The target, a bacterial translation elongation factor-like protein: MAQKTLGQVTHYYDHVGVAVIKLSKGASLKKGDKVQIKGHTTDFSQNVGSLQVDHKDVESVKASDDFGMKVDQKVREGDQILTAA

The starting antibody Fv: VH: QITLKESGPTLVKPTQTLTLTCTFSGFSLTTGFRVVSWIRQPPGKALEWLASILSDGDKLNNPSLKSRLTVTKDTSKNQVVLTMTNMDPVDTATYYCARMLFIKAIFASFGVWGQGTLVTVSS VL: DIQMTQSPSSLSTSVGDRVTITCRASQGISSDLAWYQQKPGKAPKLLIYAASYLHSGVASRFSGSGSGTDFTFTISSLQPEDVATYFCQQLLSRPTTFGQGTKLEIK

Co-folded model of the target and the binder:
């Protein structure tokens, strides 16, 4: 299964381990998906756990949403969100 | 409406352990990613972050106080509990619990605070 | 830790005056800065988030600007109810840290 770029990290709150992500046009994520987060110094996979839009828990997000995601490891701005291989 | 309220002893003797409870309403710490934090303010001094607990169970402590702090949650009671060991008079402060908000999904801030509780550490 | 340094530490001015308070971070914090108002005996109240956005219900005379290390908080026309201590806070790095505060008084 070919990997697809879903989006990228636009900000990271180190003090709580939360990444802000912008999805590419046409992309979506849902709770339970597996993703790879990859950049120059970053390479790990995780399940999509909690997703939040404006203080509300959501089951899925689309490219039009601004959202945060708890990440398992430190990430950097520009790191890509990929479908799992 | 989100609210938080601190409770616990107002007077503690040096060397004793402080236990404070934050009781909150209007949200839960069972799902999502939500953050409740403990922050203190010595009289006339700056606010100091102590610890946070997240809905996924992650705990974060201020490195300068790390060995003294334990933060836990009881999601069935909507409570977060701070335990701080070996209290000293310099720990006299107003202790707040607060909820971090991600405004417009992406901008972090402490948007909701409890009223605070003054804890005096004295013989 | 990222130190937040406010200037001035206290300020006394007249109703209707423009008030300016600065906050400097010891390292870059992008725009991850909040401004709070605190009156004696009360919890801090969030005024400005992300350096420049007004929190819901906050009067439009309050504003913020800056990014990186240098930030400014402004009250365009001081009102009597604005007597308080004002704090900045960086929300990027652990530990999250606060400025020492600026005590604002009316002459």
């Amino acid at each position: 299964m070919a990997q697809k770029t879903l989006g990228q990290v636009t900000h990271y709150y180190d003090h709580v381990g939360v990444a802000v992500i912008k999805l590419s046009k046409g992309a979506s994520l849902k709770k339970g998906d597996k993703v790879q987060i990859k950049g120059h110094t970053t390479d790990f996979s995780q399940n999509v756990g909690s997703l939040q839009v404006d203080h509300k828990d959501v089951e899925s997000v689309k490219a039009s949403d601004d959202f945060g995601m708890k990440v398992d490891q430190k990430v950097r701005e520009g790191d890509q969100i990929l479908t799992a291989a | 409406q989100i609210t938080l309220k601190e409770s616990g002893p107002t007077l503690v003797k040096p060397t004793q352990t402080l236990t404070l409870t934050c009781t909150f309403s209007g949200f839960s710490l069972t799902t999502g990613f939500r953050v409740v934090s403990w922050i203190r303010q010595p009289p006339g001094k700056a606010l100091e972050w102590l610890a946070s607990i997240l809905s996924d169970g992650d705990k974060l402590n201020n490195p300068s106080l790390k060995s003294r702090l334990t933060v836990t949650k009881d999601t069935s009671k909507n409570q977060v509990v701070l335990t701080m060991t070996n209290m000293d008079p310099v720990d006299t402060a107003t202790y707040y619990c607060a909820r971090m908000l991600f405004i417009k999904a992406i901008f972090a801030s402490f948007g909701v605070w409890g009223q605070g509780t003054l804890v005096t550490v004295s013989s | 830790d990222i130190q937040m340094t406010q200037s001035p530490s206290s300020l006394s001015t007249s109703v209707g005056d423009r008030v300016t308070i600065t906050c400097r971070a010891s390292q870059g914090i992008s725009s991850d800065l909040a401004w709070y108002q605190q009156k004696p005996g009360k919890a801090p109240k969030l005024l400005i988030y992300a350096a420049s956005y007004l929190h819901s219900g906050v009067a439009s005379r309050f504003s913020g600007s800056g990014s990186g290390t240098d930030f400014t908080f402004t009250i365009s026309s001081l009102q009597p109810e604005d007597v308080a201590t004002y704090f900045c806070q960086q929300l990027l790095s652990r530990p999250t840290t606060f400025g020492q505060g600026t005590k604002l008084e009316i002459k």

Numbering is sequential along each chain, and antibody residues are marked VH or VL. The site spans strands and loops of the target. VH covers a hydrophobic patch formed by target Tyr13, Val16, Val18 and Val20 and makes salt bridges with target Asp57 and Lys70, while VL hydrogen-bonds to target His11, Asp14 and His15. All structures and binding changes here are computed predictions, not laboratory measurements.

The first mutant combines VH Met100Leu and VH Phe107Val in CDR-H3, and the predicted effect is positive. The methionine rests against target Val16, which the leucine only grazes, while both residues at VH 107 brush target Tyr13. Other VH contacts with target Val16, Asp54 and His55 disappear, so the contacts do not explain the gain. Both substitutions are carried forward in the best design so far.

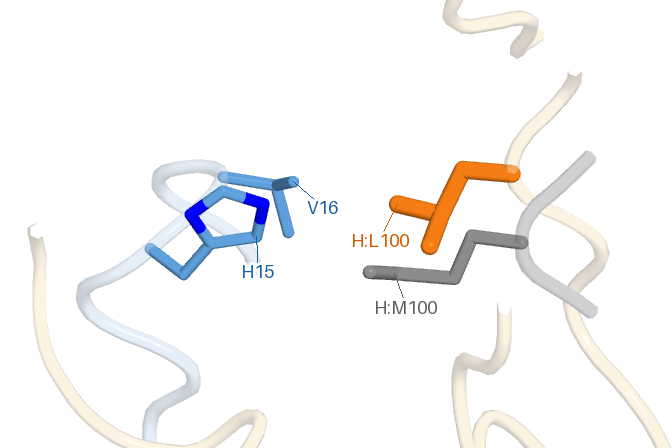
VH Met100Leu near target His15 and Val16, with the old side chain gray, the new one orange and target residues blue. In every panel, a dashed line is a polar contact in that particular model; only those that persist from model to model count as bonds in the text.

VH Asp58Lys, in CDR-H2, leaves predicted binding about the same and is not kept. The aspartate's salt bridge with target Lys70 gives way to a glancing contact, and VL Arg94 settles against target His15. The charge reversal may be tolerated because VH Asp56 still pairs with that lysine.

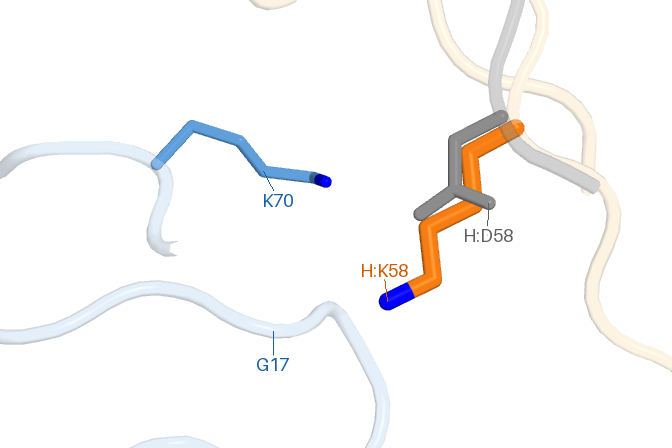
VH Asp58Lys beside target Gly17 and Lys70.

With VH Leu100Val and VL Asp32Ser, the mutant is a poorer predicted binder than the best design so far. VH 100 stays at the margin of target Val16. In CDR-L1, the aspartate hydrogen-bonds to target His11 and lies against target Tyr13, whereas serine scarcely reaches either, and the CDR-L3 contacts rearrange. Losing the histidine's partner is a plausible cause, though neither substitution is tested alone.

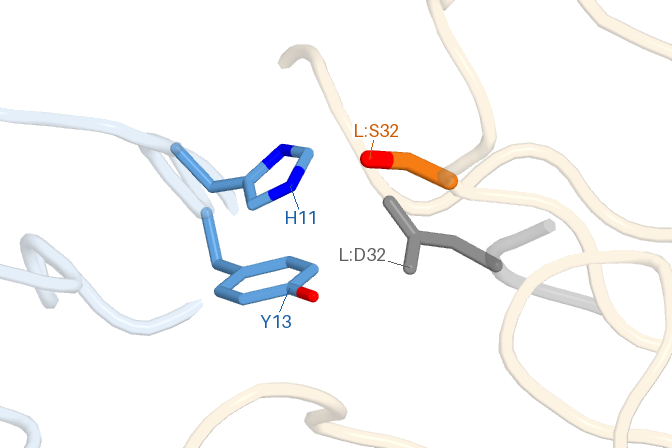
VL Asp32Ser with target His11 and Tyr13.

VH Phe33Leu, in CDR-H1, gives a better predicted binder and joins the best design so far. Leucine keeps the packing on target Val18 and Gln52 and the backbone hydrogen bond to Gln52, while giving up contacts with target Lys70 and Asp57. A smaller, more flexible hydrophobic side chain seems to fit here more comfortably than a ring, even though it touches less.

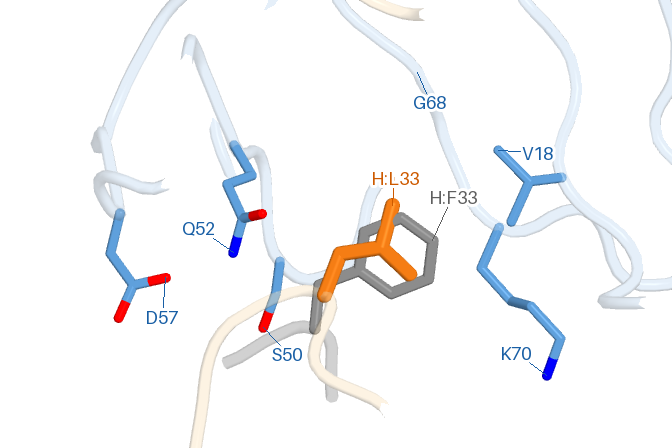
VH Phe33Leu among target Val18, Gln52, Asp57 and Lys70.

Pairing VH Lys104Arg with VL Ser30Tyr has a roughly neutral predicted effect, and the pair is set aside. VH 104 trades a faint contact with target Asp66 for one with target Asp54. The tyrosine leans on target His11, which serine hardly reaches, but this brings no evident net benefit.

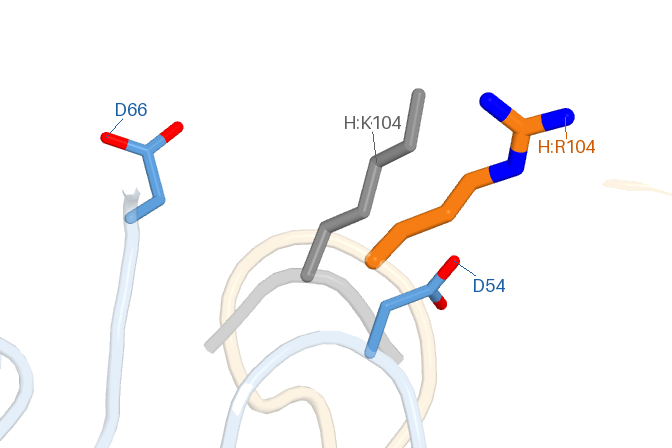
VH Lys104Arg near target Asp54 and Asp66.

For VH Ile106Asn with VL Thr96Leu, the predicted effect is negative. The asparagine makes a backbone hydrogen bond to target Tyr13, which isoleucine only skims, and both residues at VL 96 sit against target His15. However, VL Leu92 loses its backbone bond to that histidine. This loss, or placing a polar side chain near the hydrophobic patch, may outweigh the new contacts.

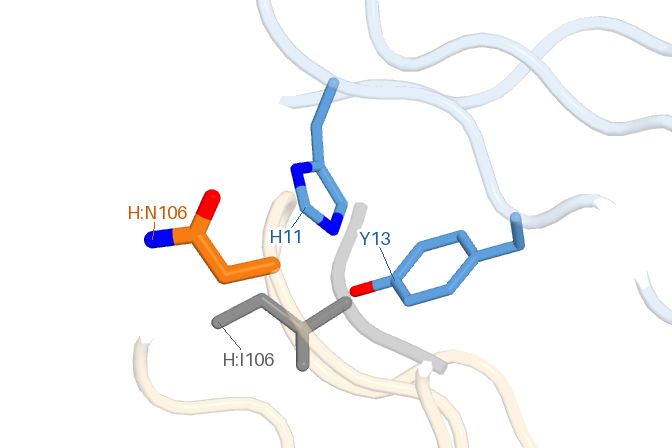
VH Ile106Asn beside target His11 and Tyr13.

VH Asp56Thr makes a poorer predicted binder. The salt bridge with target Lys70 is gone, and neutral threonine makes only marginal contact with target Ser50 and Lys70. Compare the tolerated charge reversal at VH 58: these neighboring aspartates share a partner, yet VH Asp56 appears to matter more.

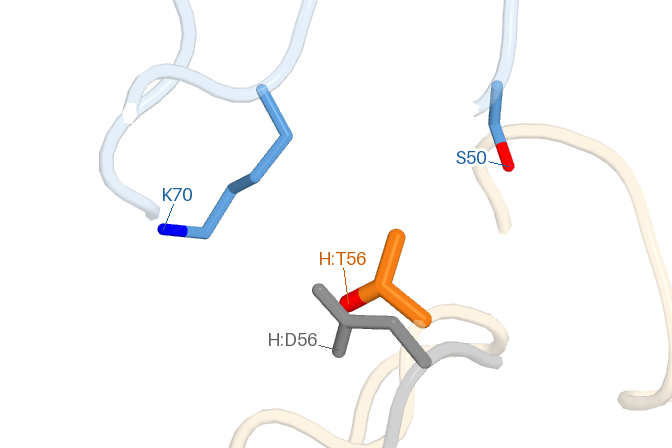
VH Asp56Thr with target Ser50 and Lys70.

VH Lys104Arg comes next with VH Ser109Gly, and the predicted effect is strongly positive. Arginine now lies against target Asp66, which lysine barely meets, placing a broad cationic group by an acidic residue. VH Gly32 and VH Phe102 lose contacts with target Ser50 and Val18, respectively. Neither residue at VH 109 touches the target steadily, but glycine may let CDR-H3 bend more favorably. The arginine brings no gain in its earlier pairing, so credit goes to the combination, and both substitutions enter the best design so far.

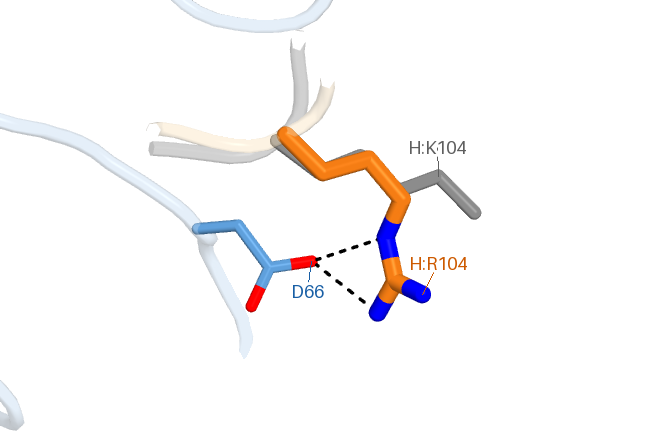
VH Lys104Arg next to target Asp66.

The mutant carrying VH Val107Phe and VL Ser93Gly is a much poorer predicted binder. Valine by now packs against target Tyr13 and makes a backbone hydrogen bond to it. Phenylalanine keeps both and extends to target Val16 and Val18, while VL 93 remains peripheral. Yet VH Arg104 leaves target Asp66, and VL Arg94 loses its backbone bond to target Asp14. The ring may displace CDR-H3, or the glycine may loosen CDR-L3.

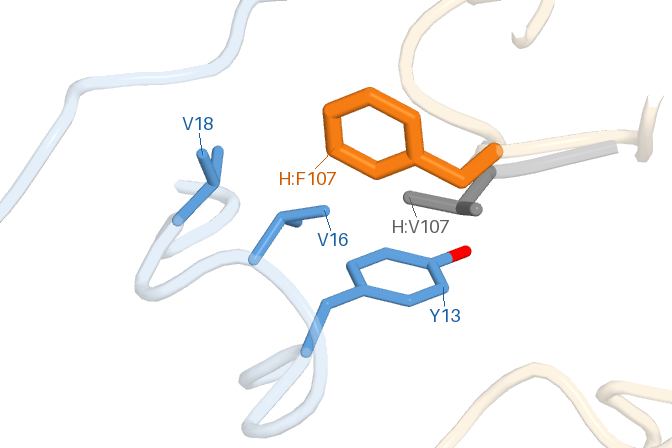
VH Val107Phe among target Tyr13, Val16 and Val18.

Together, VH Leu33Val and VL Leu92Pro have a large negative predicted effect. The shorter valine touches target Ser50 and Gln52 instead of Val18 and Gly68, and the backbone bond to Gln52 is lost. Proline keeps the main-chain bond with target Asp14 but not with His15. Because proline lacks an amide hydrogen and restricts the backbone, it may suit this pairing badly.

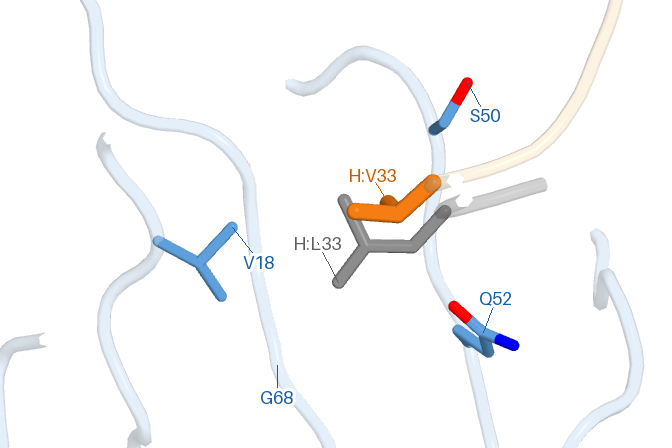
VH Leu33Val with target Val18, Ser50, Gln52 and Gly68.

VH Asp56Gly plus VH Leu60Gly yields a far poorer predicted binder. Without these side chains, CDR-H2 loses a salt bridge to target Lys70 and its hydrophobic cover on target Val16. This agrees with the threonine result at VH 56, although the leucine's share cannot be separated out.

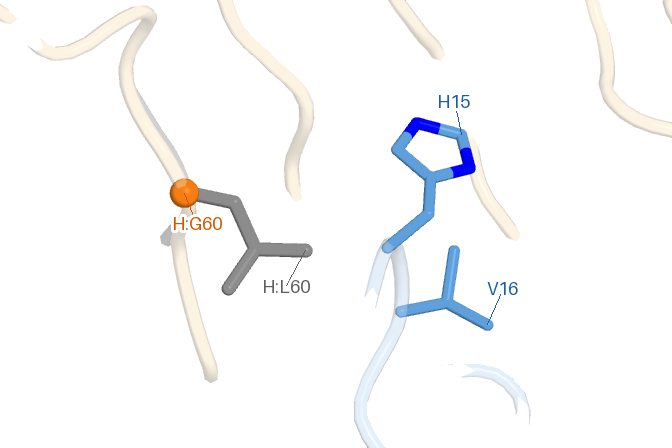
VH Leu60Gly near target His15 and Val16.

When VH Leu33Phe accompanies VH Arg104Asp, the predicted effect is strongly negative. Phenylalanine touches target Val18 and Lys70 but lacks leucine's backbone bond to target Gln52. At VH 104, arginine's contact with target Asp66 is replaced by a negative charge close to target Asp54 and Asp66. Repulsion probably adds to the cost of undoing a favorable substitution.

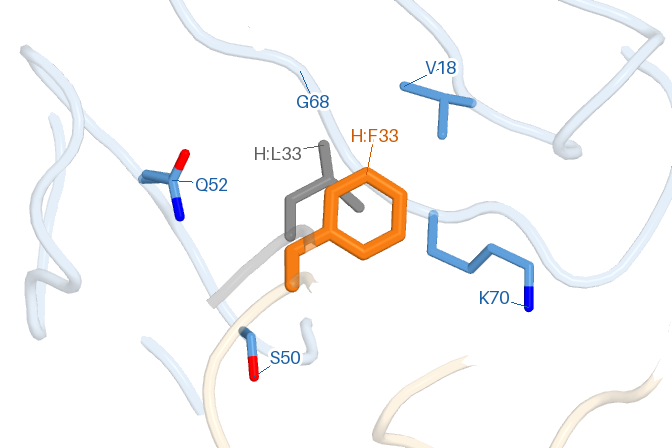
VH Leu33Phe among target Val18, Gln52, Gly68 and Lys70.

VL Asp32Phe with VL Thr96Asn is a much poorer predicted binder. In the best design so far, the aspartate engages target His11 and Tyr13, and the threonine rests on target His15. The mutant cannot be placed reliably on the target, so there are no new contacts to interpret.

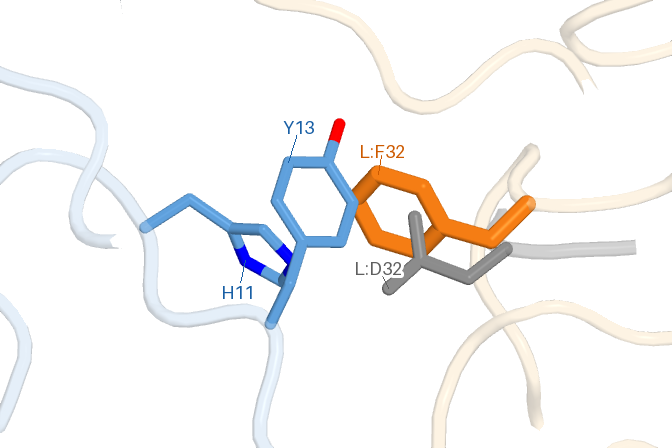
VL Asp32Phe with target His11 and Tyr13.

On its own, VL Ser30Tyr leaves predicted binding essentially unchanged and is not adopted. Tyrosine again turns a slight touch on target His11 into packing, apparently to little advantage. This makes it less likely that the tyrosine masks a benefit of VH Lys104Arg in their shared mutant.

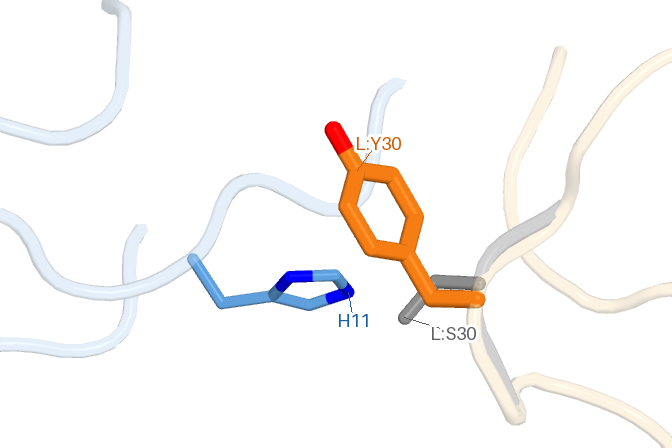
VL Ser30Tyr beside target His11.

The predicted effect of VL Leu92Tyr with VL Ser93Gly is large and negative. VL 92 keeps its main-chain bond to target Asp14 but loses the one to His15, and VL Arg94 loses its backbone bond to target Asp14. VL 93 has little contact either way. A change in the shape of CDR-L3 could explain how side-chain substitutions disturb backbone bonds.

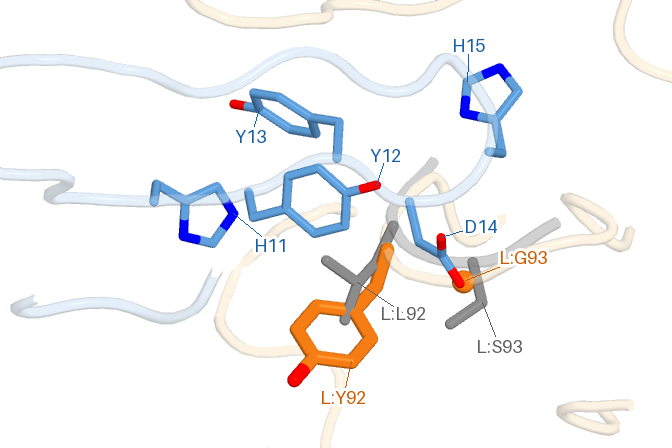
VL Leu92Tyr and VL Ser93Gly along target His11 through His15.

Combining VL Asp32Ala and VL Leu92His produces a far poorer predicted binder. Alanine still meets target Tyr13 but gives up the hydrogen bond and packing with target His11. The new histidine pairs with the backbone of target Asp14 and no longer with His15. Both losses echo earlier mutants, and either could contribute.

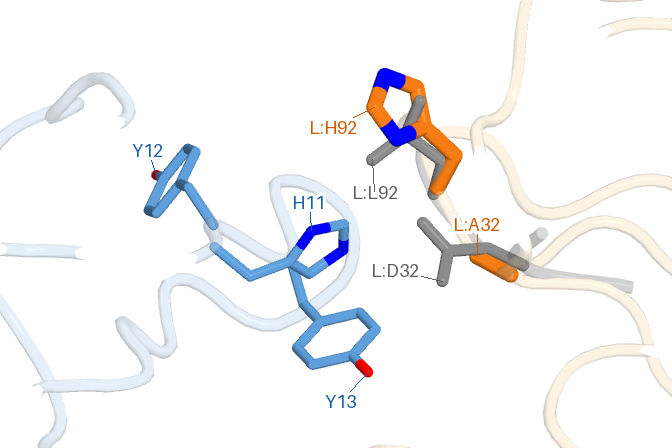
VL Leu92His and VL Asp32Ala near target His11, Tyr12 and Tyr13.

For VH Gly32Ser with VL Arg94Asn, the predicted effect is strongly negative. Serine packs against target Asp57 and makes a backbone bond to it, where glycine hardly touches, but VH Arg34 loses its salt bridge to that aspartate. Asparagine retains the backbone bond to target Asp14 while its packing moves there from target His15. The new contacts seem poor compensation for the old.

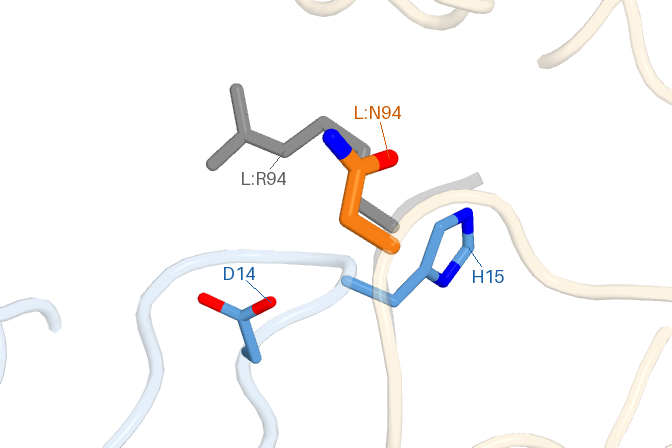
VL Arg94Asn beside target Asp14 and His15.

VH Ala105Gly and VL Arg94Gln make a much poorer predicted binder. Alanine nestles against target Val20 and Phe67, a surface that glycine, lacking the methyl group, only brushes. Glutamine loses arginine's backbone bond to target Asp14 and its packing on target His15. Either loop's looser fit could account for the drop.

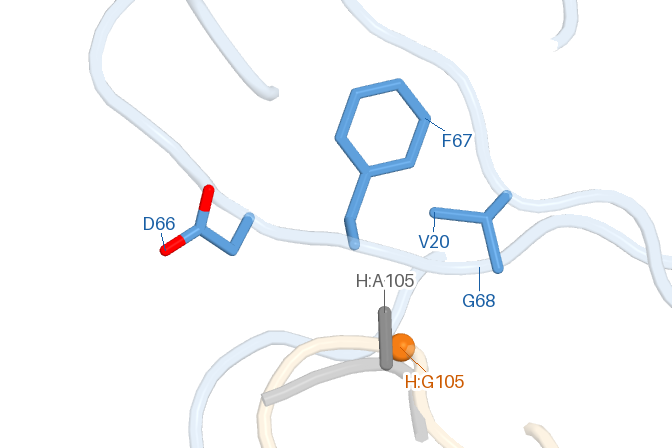
VH Ala105Gly among target Val20, Asp66, Phe67 and Gly68.

The best design overall carries VH Phe33Leu, Met100Leu, Lys104Arg, Phe107Val and Ser109Gly, with VL unchanged. It is a far better predicted binder than the start, and its interface is modelled with confidence.

Its sequence: VH: QITLKESGPTLVKPTQTLTLTCTFSGFSLTTGLRVVSWIRQPPGKALEWLASILSDGDKLNNPSLKSRLTVTKDTSKNQVVLTMTNMDPVDTATYYCARLLFIRAIVAGFGVWGQGTLVTVSS VL: DIQMTQSPSSLSTSVGDRVTITCRASQGISSDLAWYQQKPGKAPKLLIYAASYLHSGVASRFSGSGSGTDFTFTISSLQPEDVATYFCQQLLSRPTTFGQGTKLEIK

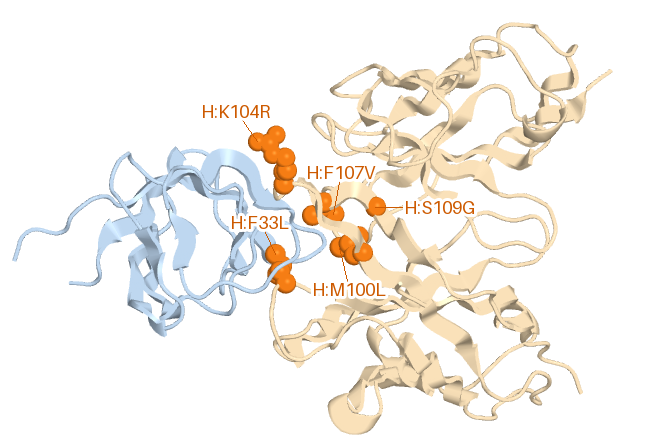
The final complex, with the target pale blue, the binder pale orange and side chains that differ from the start as orange spheres.

On this target's hydrophobic patch, the predictions favor modest aliphatic side chains: VH Leu33 on target Val18, VH Leu60 on Val16, VH Ala105 on Val20 and Phe67, and VH Val107 on Tyr13. Around it they favor complementary charges, with VH Asp56 facing target Lys70, VH Arg34 facing target Asp57, and VH Arg104, accompanied by VH Gly109, facing target Asp66. They also favor keeping VL Asp32 as a hydrogen-bond partner for target His11, and VL Leu92 and Arg94 along target Asp14 and His15. Single substitutions support the choices at VH 33 and 56, while the rest are inferred from pairs and contacts.

The predictions argue against phenylalanine at VH 33 or 107, an acid at VH 104, trimming contact side chains to glycine, and disturbing the backbone pairing of CDR-L3. Added contact alone, as with tyrosine at VL 30, need not improve predicted binding.